The target is a ProQ/FinO domain-containing protein from Vitreoscilla filiformis.

Target sequence: MVEAYKTWREYHPLAVGIFPDVRRIATGKGYSVRVAEKLIDMHTKRTKYVQALAQGGQRFRLDGTPDGEVTAEQREAAAQRLARRVEREAQSSNAG

Starting minibinder: SSEEAIREAEEDRSEEIRELARDLLEFLRENPDVSEEELIEGFALMFEIDLDEFISAVREIRSQ

The predicted pose of the binder on its target:
Amino acid sequence: MVEAYKTWREYHPLAVGIFPDVRRIATGKGYSVRVAEKLIDMHTKRTKYVQALAQGGQRFRLDGTPDGEVTAEQREAAAQRLARRVEREAQSSNAG
Amino acid sequence: SSEEAIREAEEDRSEEIRELARDLLEFLRENPDVSEEELIEGFALMFEIDLDEFISAVREIRSQ
């Protein structure tokens, strides 16, 4: 099997237009388009992915082709999301 | 040593698989209309995880 999804597995920032690629994979396996939507939704919400956005750099398609970059605004937004998660976890795990 | 490095990498991979399983189960609770089987298979496919291994991890987390 070719390394088809290293970009995904290693949490590299994904190209803005990644949905058609994931849709093609899902529908090729007989899954609904909603499954493709949910795979992206779950993946891009994971802390490891948001951390990758906060670090910045290139964006990639699933085959590893560079396609765009994480902008400075996107880096800052990701950093703010991480800060809110750290604050929320500290409050819920042991505020006393 | 290289044996310690290999063991450490395997433990890191196993922990990541468990984290993925926990996240999947939380997502399923929030999205009850989505096919669990298709999401498990899709996640295993996209992360290049052995399907039986991922199913076992999901089952283990669910039993806790």

All structures and binding changes described here are computed predictions, not laboratory measurements.

## Candidate 1

F27Q and E38V together sharply worsen predicted affinity. In the starting binder, Phe27 rests against target Lys38, Asp41 and Met42, and Glu38 against target Tyr31 and Val35. The candidate cannot be placed reliably on the target, so neither mutation can be singled out.

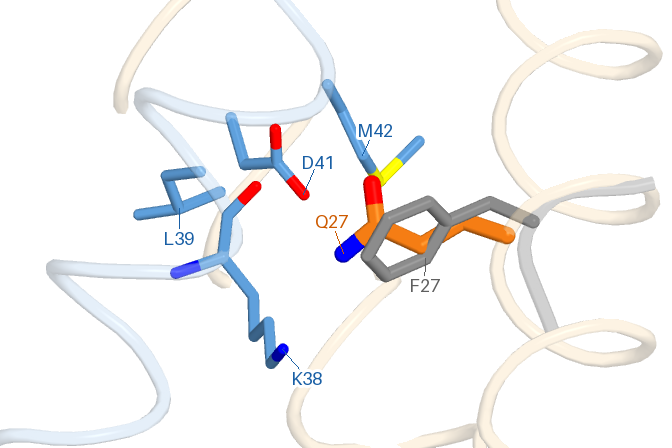
F27Q overlaid on the earlier pose near target Lys38, Asp41 and Met42, with the old side chain gray, the new one orange and target residues blue. Here and below, any dashes link polar atoms that lie close in one sampled model; the text counts only contacts that most of the models share.

## Candidate 2

With E19L and E38F, the binder is predicted to bind far less avidly. Leucine cannot keep Glu19's salt bridge to target Lys48, and phenylalanine adds a bulky ring at binder position 38. Either could matter, but no dependable pose emerges.

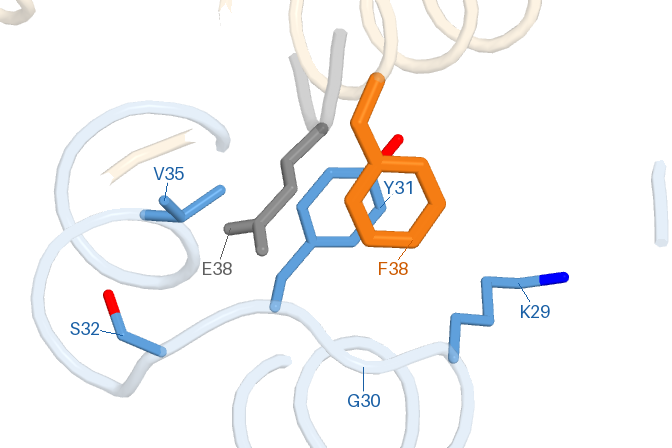
E38F beside target Tyr31, Ser32 and Val35.

## Candidate 3

With L39K, the binder is expected to bind much less tightly. Binder Leu39, in helix 2, lies against target Lys38 and Leu39. The new pose is uncertain, but a positive charge plausibly suits neither the nonpolar leucine nor the neighboring lysine.

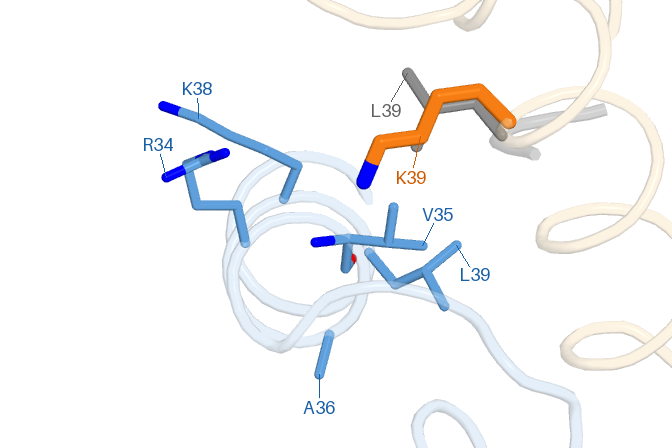
L39K overlaid on the earlier pose near target Val35, Lys38 and Leu39.

## Candidate 4

The model estimates that E16Q and E41V diminish binding. Binder position 16 gives up its salt bridge to target Lys48. Val41 still touches target Tyr31 but cannot hydrogen-bond to it as Glu41 does. These polar losses apparently outweigh a new hydrogen bond from binder Glu38 to target Ser32.

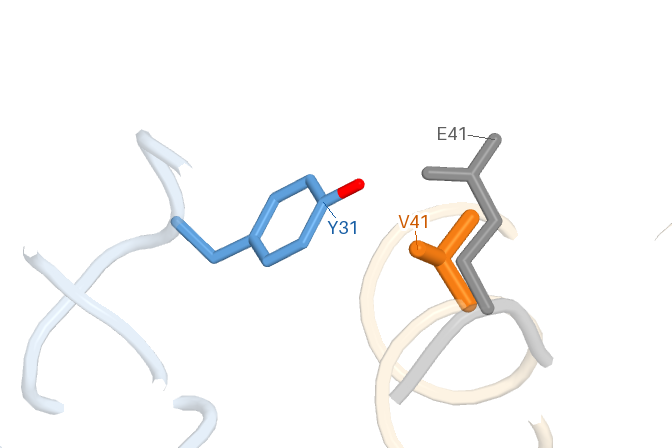
E41V beside target Tyr31.

## Candidate 5

V34Y greatly worsens predicted affinity. Val34, in a binder loop, contacts target Lys38, whereas tyrosine only grazes target Arg34. Binder Leu39 and Met46 also lose contact with target Leu39 and Ile25, respectively, suggesting that the large ring disturbs the seating of helix 2.

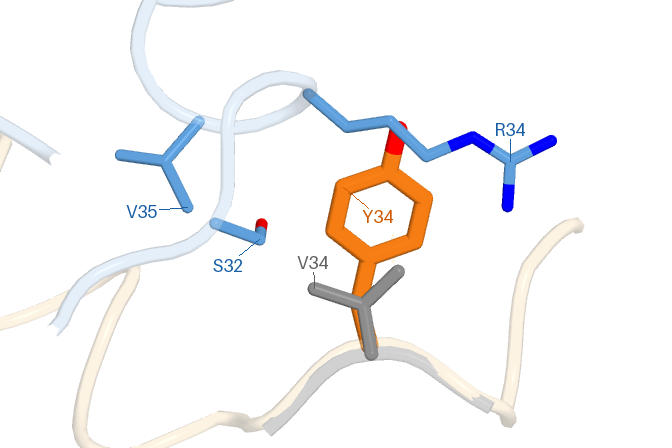
V34Y near target Ser32, Arg34 and Val35, with the old binder overlaid on the new pose.

## Candidate 6

With L20I, E38Q and F43L, the binder is predicted to bind more avidly, and this candidate becomes the running best. Ile20 touches target Arg46 more lightly than leucine does. Gln38 stays against target Tyr31 and Val35 and adds a hydrogen bond to the Ser32 backbone. Leu43 covers target Leu39 and Met42 with less bulk than phenylalanine. This comparison cannot apportion the gain.

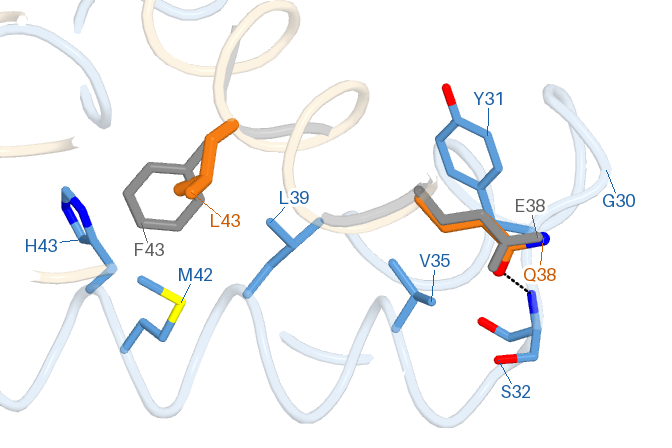
E38Q and F43L with target Tyr31, Ser32, Val35, Leu39 and Met42.

## Candidate 7

With F27L, the binder is expected to bind more tightly, and the mutation is carried forward. Leu27, in helix 1, keeps target Lys38 and Met42 but no longer reaches Asp41. Binder Leu39 trades target Lys38 for Val35, and binder Leu24 loses Met42. The contacts do not clearly explain the gain, though the smaller side chain may fit more easily.

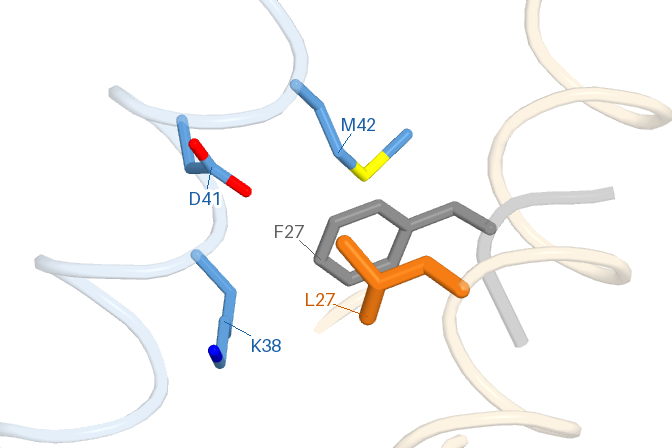
F27L beside target Lys38, Asp41 and Met42.

## Candidate 8

The model estimates that Q38E leaves binding about the same, so Gln38 stays. Glutamate makes the same contacts with target Tyr31, Val35 and the Ser32 backbone, suggesting that shape and hydrogen bonding count for more here than charge.

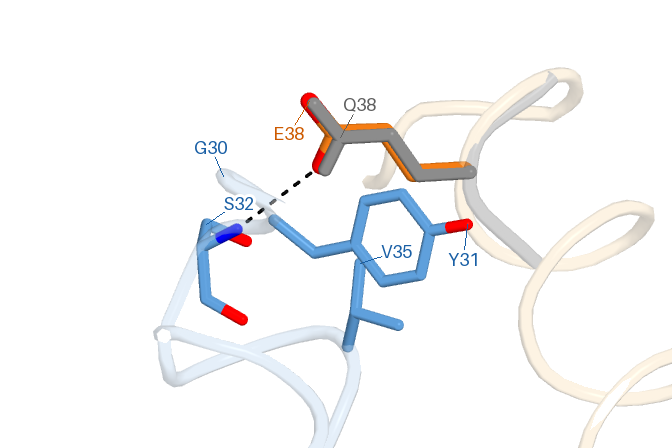
Q38E beside target Tyr31, Ser32 and Val35.

## Candidate 9

L39P and L45W lower predicted affinity substantially. Pro39 keeps target Val35 but loses target Leu39, while Trp45 adds target Ile25 to the Tyr5 and Lys29 contacts of leucine. Proline lacks a backbone amide hydrogen and may distort helix 2, although the tryptophan could also contribute.

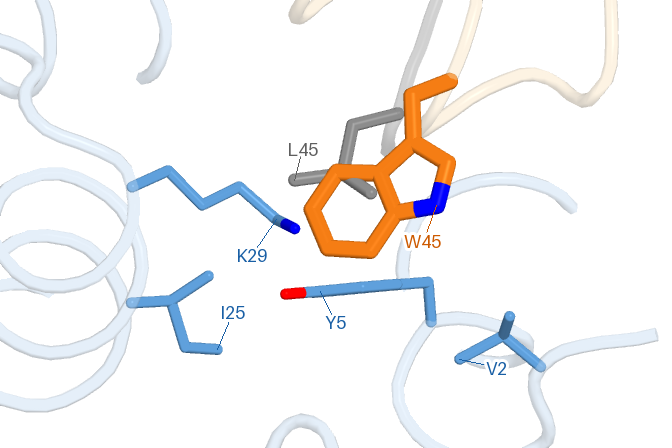
L45W among target Tyr5, Ile25 and Lys29.

## Candidate 10

With L39M and F47Y, the binder is predicted to bind more avidly, and both mutations enter the running best. Met39 keeps target Val35 and exchanges target Leu39 for Lys38. Tyr47 retains the ring contacts with target Trp8, Tyr11 and His43, and adds a hydrogen bond to His43 and a backbone hydrogen bond with Arg9. The hydroxyl plausibly suits this partly polar site, but its effect is not separated from that of Met39.

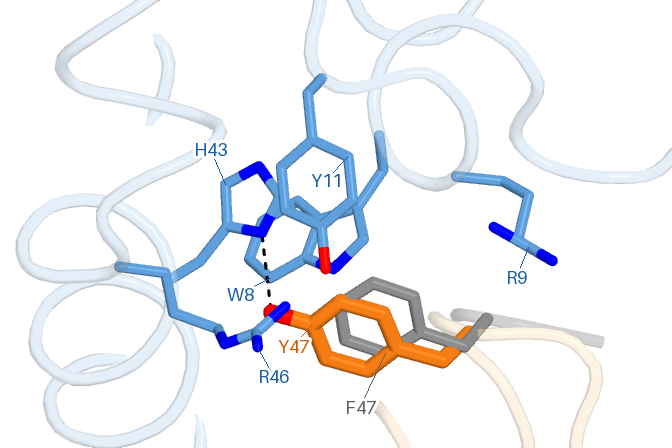
F47Y among target Trp8, Arg9, Tyr11 and His43.

## Candidate 11

With L43F, the binder is expected to bind less tightly. Both side chains contact target Leu39 and Met42, but helix 1 changes partners: the salt bridge to target Arg46 passes from binder Glu16 to Asp23. This lone reversion favors leucine, perhaps because the ring is too bulky for the best fit.

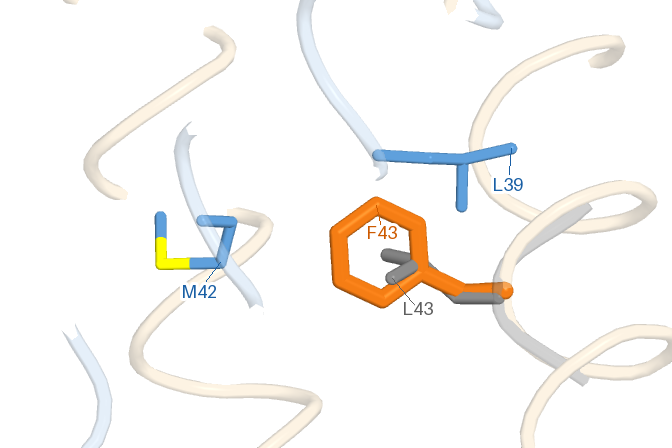
L43F against target Leu39 and Met42.

## Candidate 12

The model estimates that M39W and Y47W greatly diminish binding. Trp39 touches the same target residues as methionine. Trp47 reaches target Leu39 and Met42 and hydrogen-bonds to Tyr11, but forfeits the hydrogen bonds with His43 and Arg9. Crowding by either large ring, or the lost bonds, could be responsible.

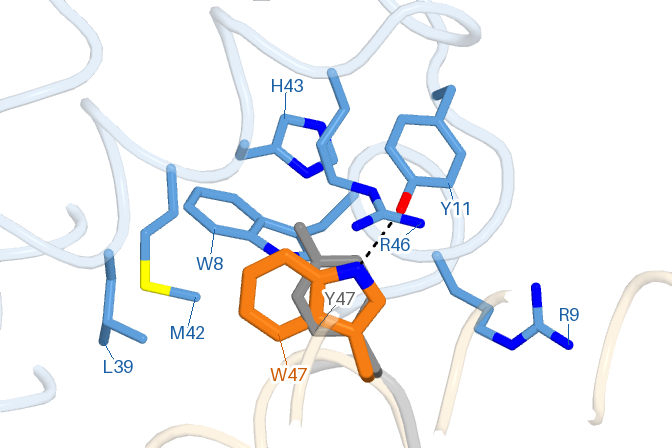
Y47W among target Trp8, Tyr11, Leu39, Met42 and His43.

## Candidate 13

R13N, D23A and L27Q worsen predicted affinity. Asn13 removes a positive charge near target Arg9, but the binder adopts a different pose. Position 23 moves from the fringe of target Met42 and Arg46 to Arg34 and Val35. Gln27 leaves target Lys38 and Met42 and hydrogen-bonds to Gly30 and Ser32. The rearrangement obscures each mutation's role.

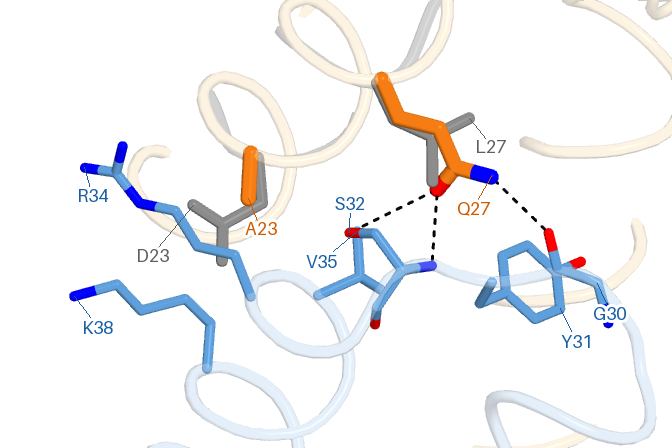
L27Q and D23A near target Gly30, Ser32, Arg34 and Val35, with the old binder overlaid on the new pose.

## Candidate 14

With Q38N and E41I, the binder is predicted to bind far less avidly. The shorter Asn38 loses its contacts with target Val35 and Ser32, making only a backbone hydrogen bond with Tyr31. Ile41 loses both the packing and the hydrogen bond to Tyr31. The pose shifts and salt bridges rearrange, consistent with a weakened hold on this target loop.

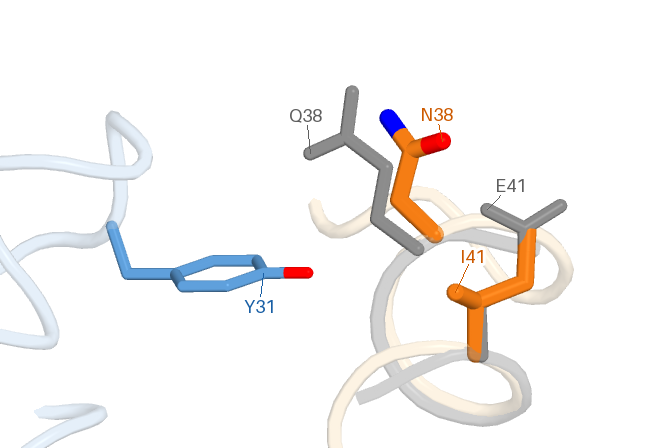
Q38N and E41I near target Tyr31, with the old binder overlaid on the new pose.

## Candidate 15

With E3P, L27Q and S63A, the binder is expected to bind about as tightly, and the running best stands. Binder positions 3 and 63 make no lasting target contact before or after. Gln27 keeps target Met42 and hydrogen-bonds to Lys38, perhaps offsetting the lost packing there. Glutamine at 27 is therefore unlikely to explain the losses in candidates 1 and 13 by itself.

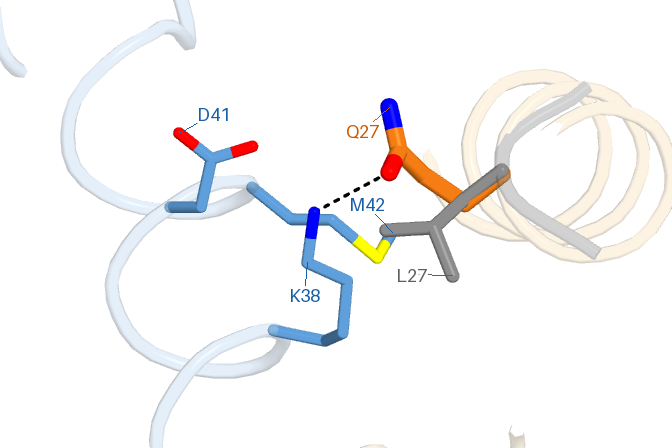
L27Q beside target Lys38, Asp41 and Met42.

## Candidate 16

The model estimates that Q38E, now alongside Met39 and Tyr47, scarcely changes binding. The contacts with target Tyr31, Val35 and the Ser32 backbone again persist, and Gln38 is retained.

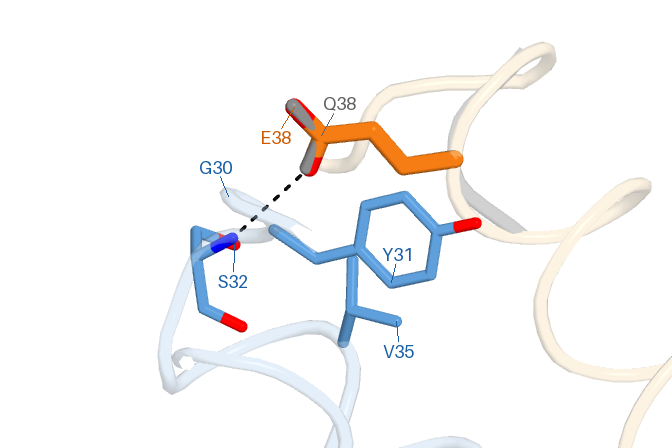
Q38E with target Gly30, Tyr31, Ser32 and Val35.

## What the predictions favor

The best design overall is candidate 10, carrying L20I, F27L, E38Q, L39M, F43L and F47Y. It has a confidently modelled interface and is predicted to bind far better than the starting binder.

Final sequence: SSEEAIREAEEDRSEEIREIARDLLELLRENPDVSEEQMIEGLALMYEIDLDEFISAVREIRSQ

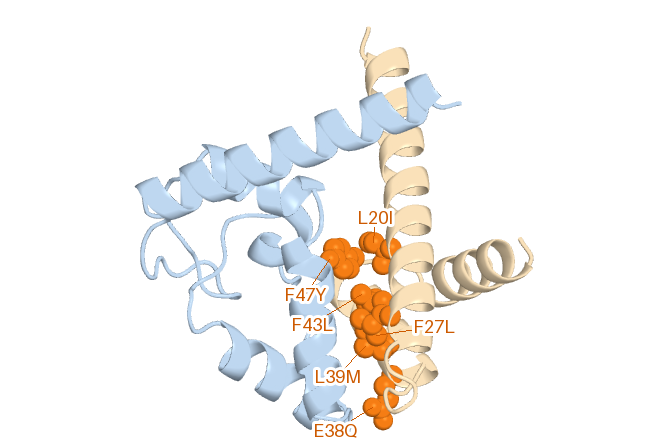
The final complex, with the target pale blue, the binder pale orange and side chains that differ from the start as orange spheres.

The predictions favor medium-sized nonpolar side chains against target Val35, Lys38, Leu39 and Met42. Leucine beats phenylalanine at binder positions 27 and 43, glutamine can be tolerated at 27, and methionine or leucine suits 39. At the target's Tyr31–Ser32 loop, they favor long polar side chains: glutamine or glutamate at binder position 38 and glutamate at 41, although other replacements there are tested only in pairs.

Binder Tyr47 supplies a ring and a hydrogen bond beside target Trp8, Tyr11 and His43, while Leu45 and Met46 cover target Tyr5. Acidic binder residues Glu16, Glu19 and Asp33 complement the target's Arg9, Arg34, Arg46 and Lys48.

The clearest changes to avoid are lysine at binder position 39 and tyrosine at 34. Proline at 39, tryptophan at 39, 45 or 47, and short or nonpolar residues at 38 or 41 also warrant caution, though each accompanies a predicted loss only in combination with another mutation.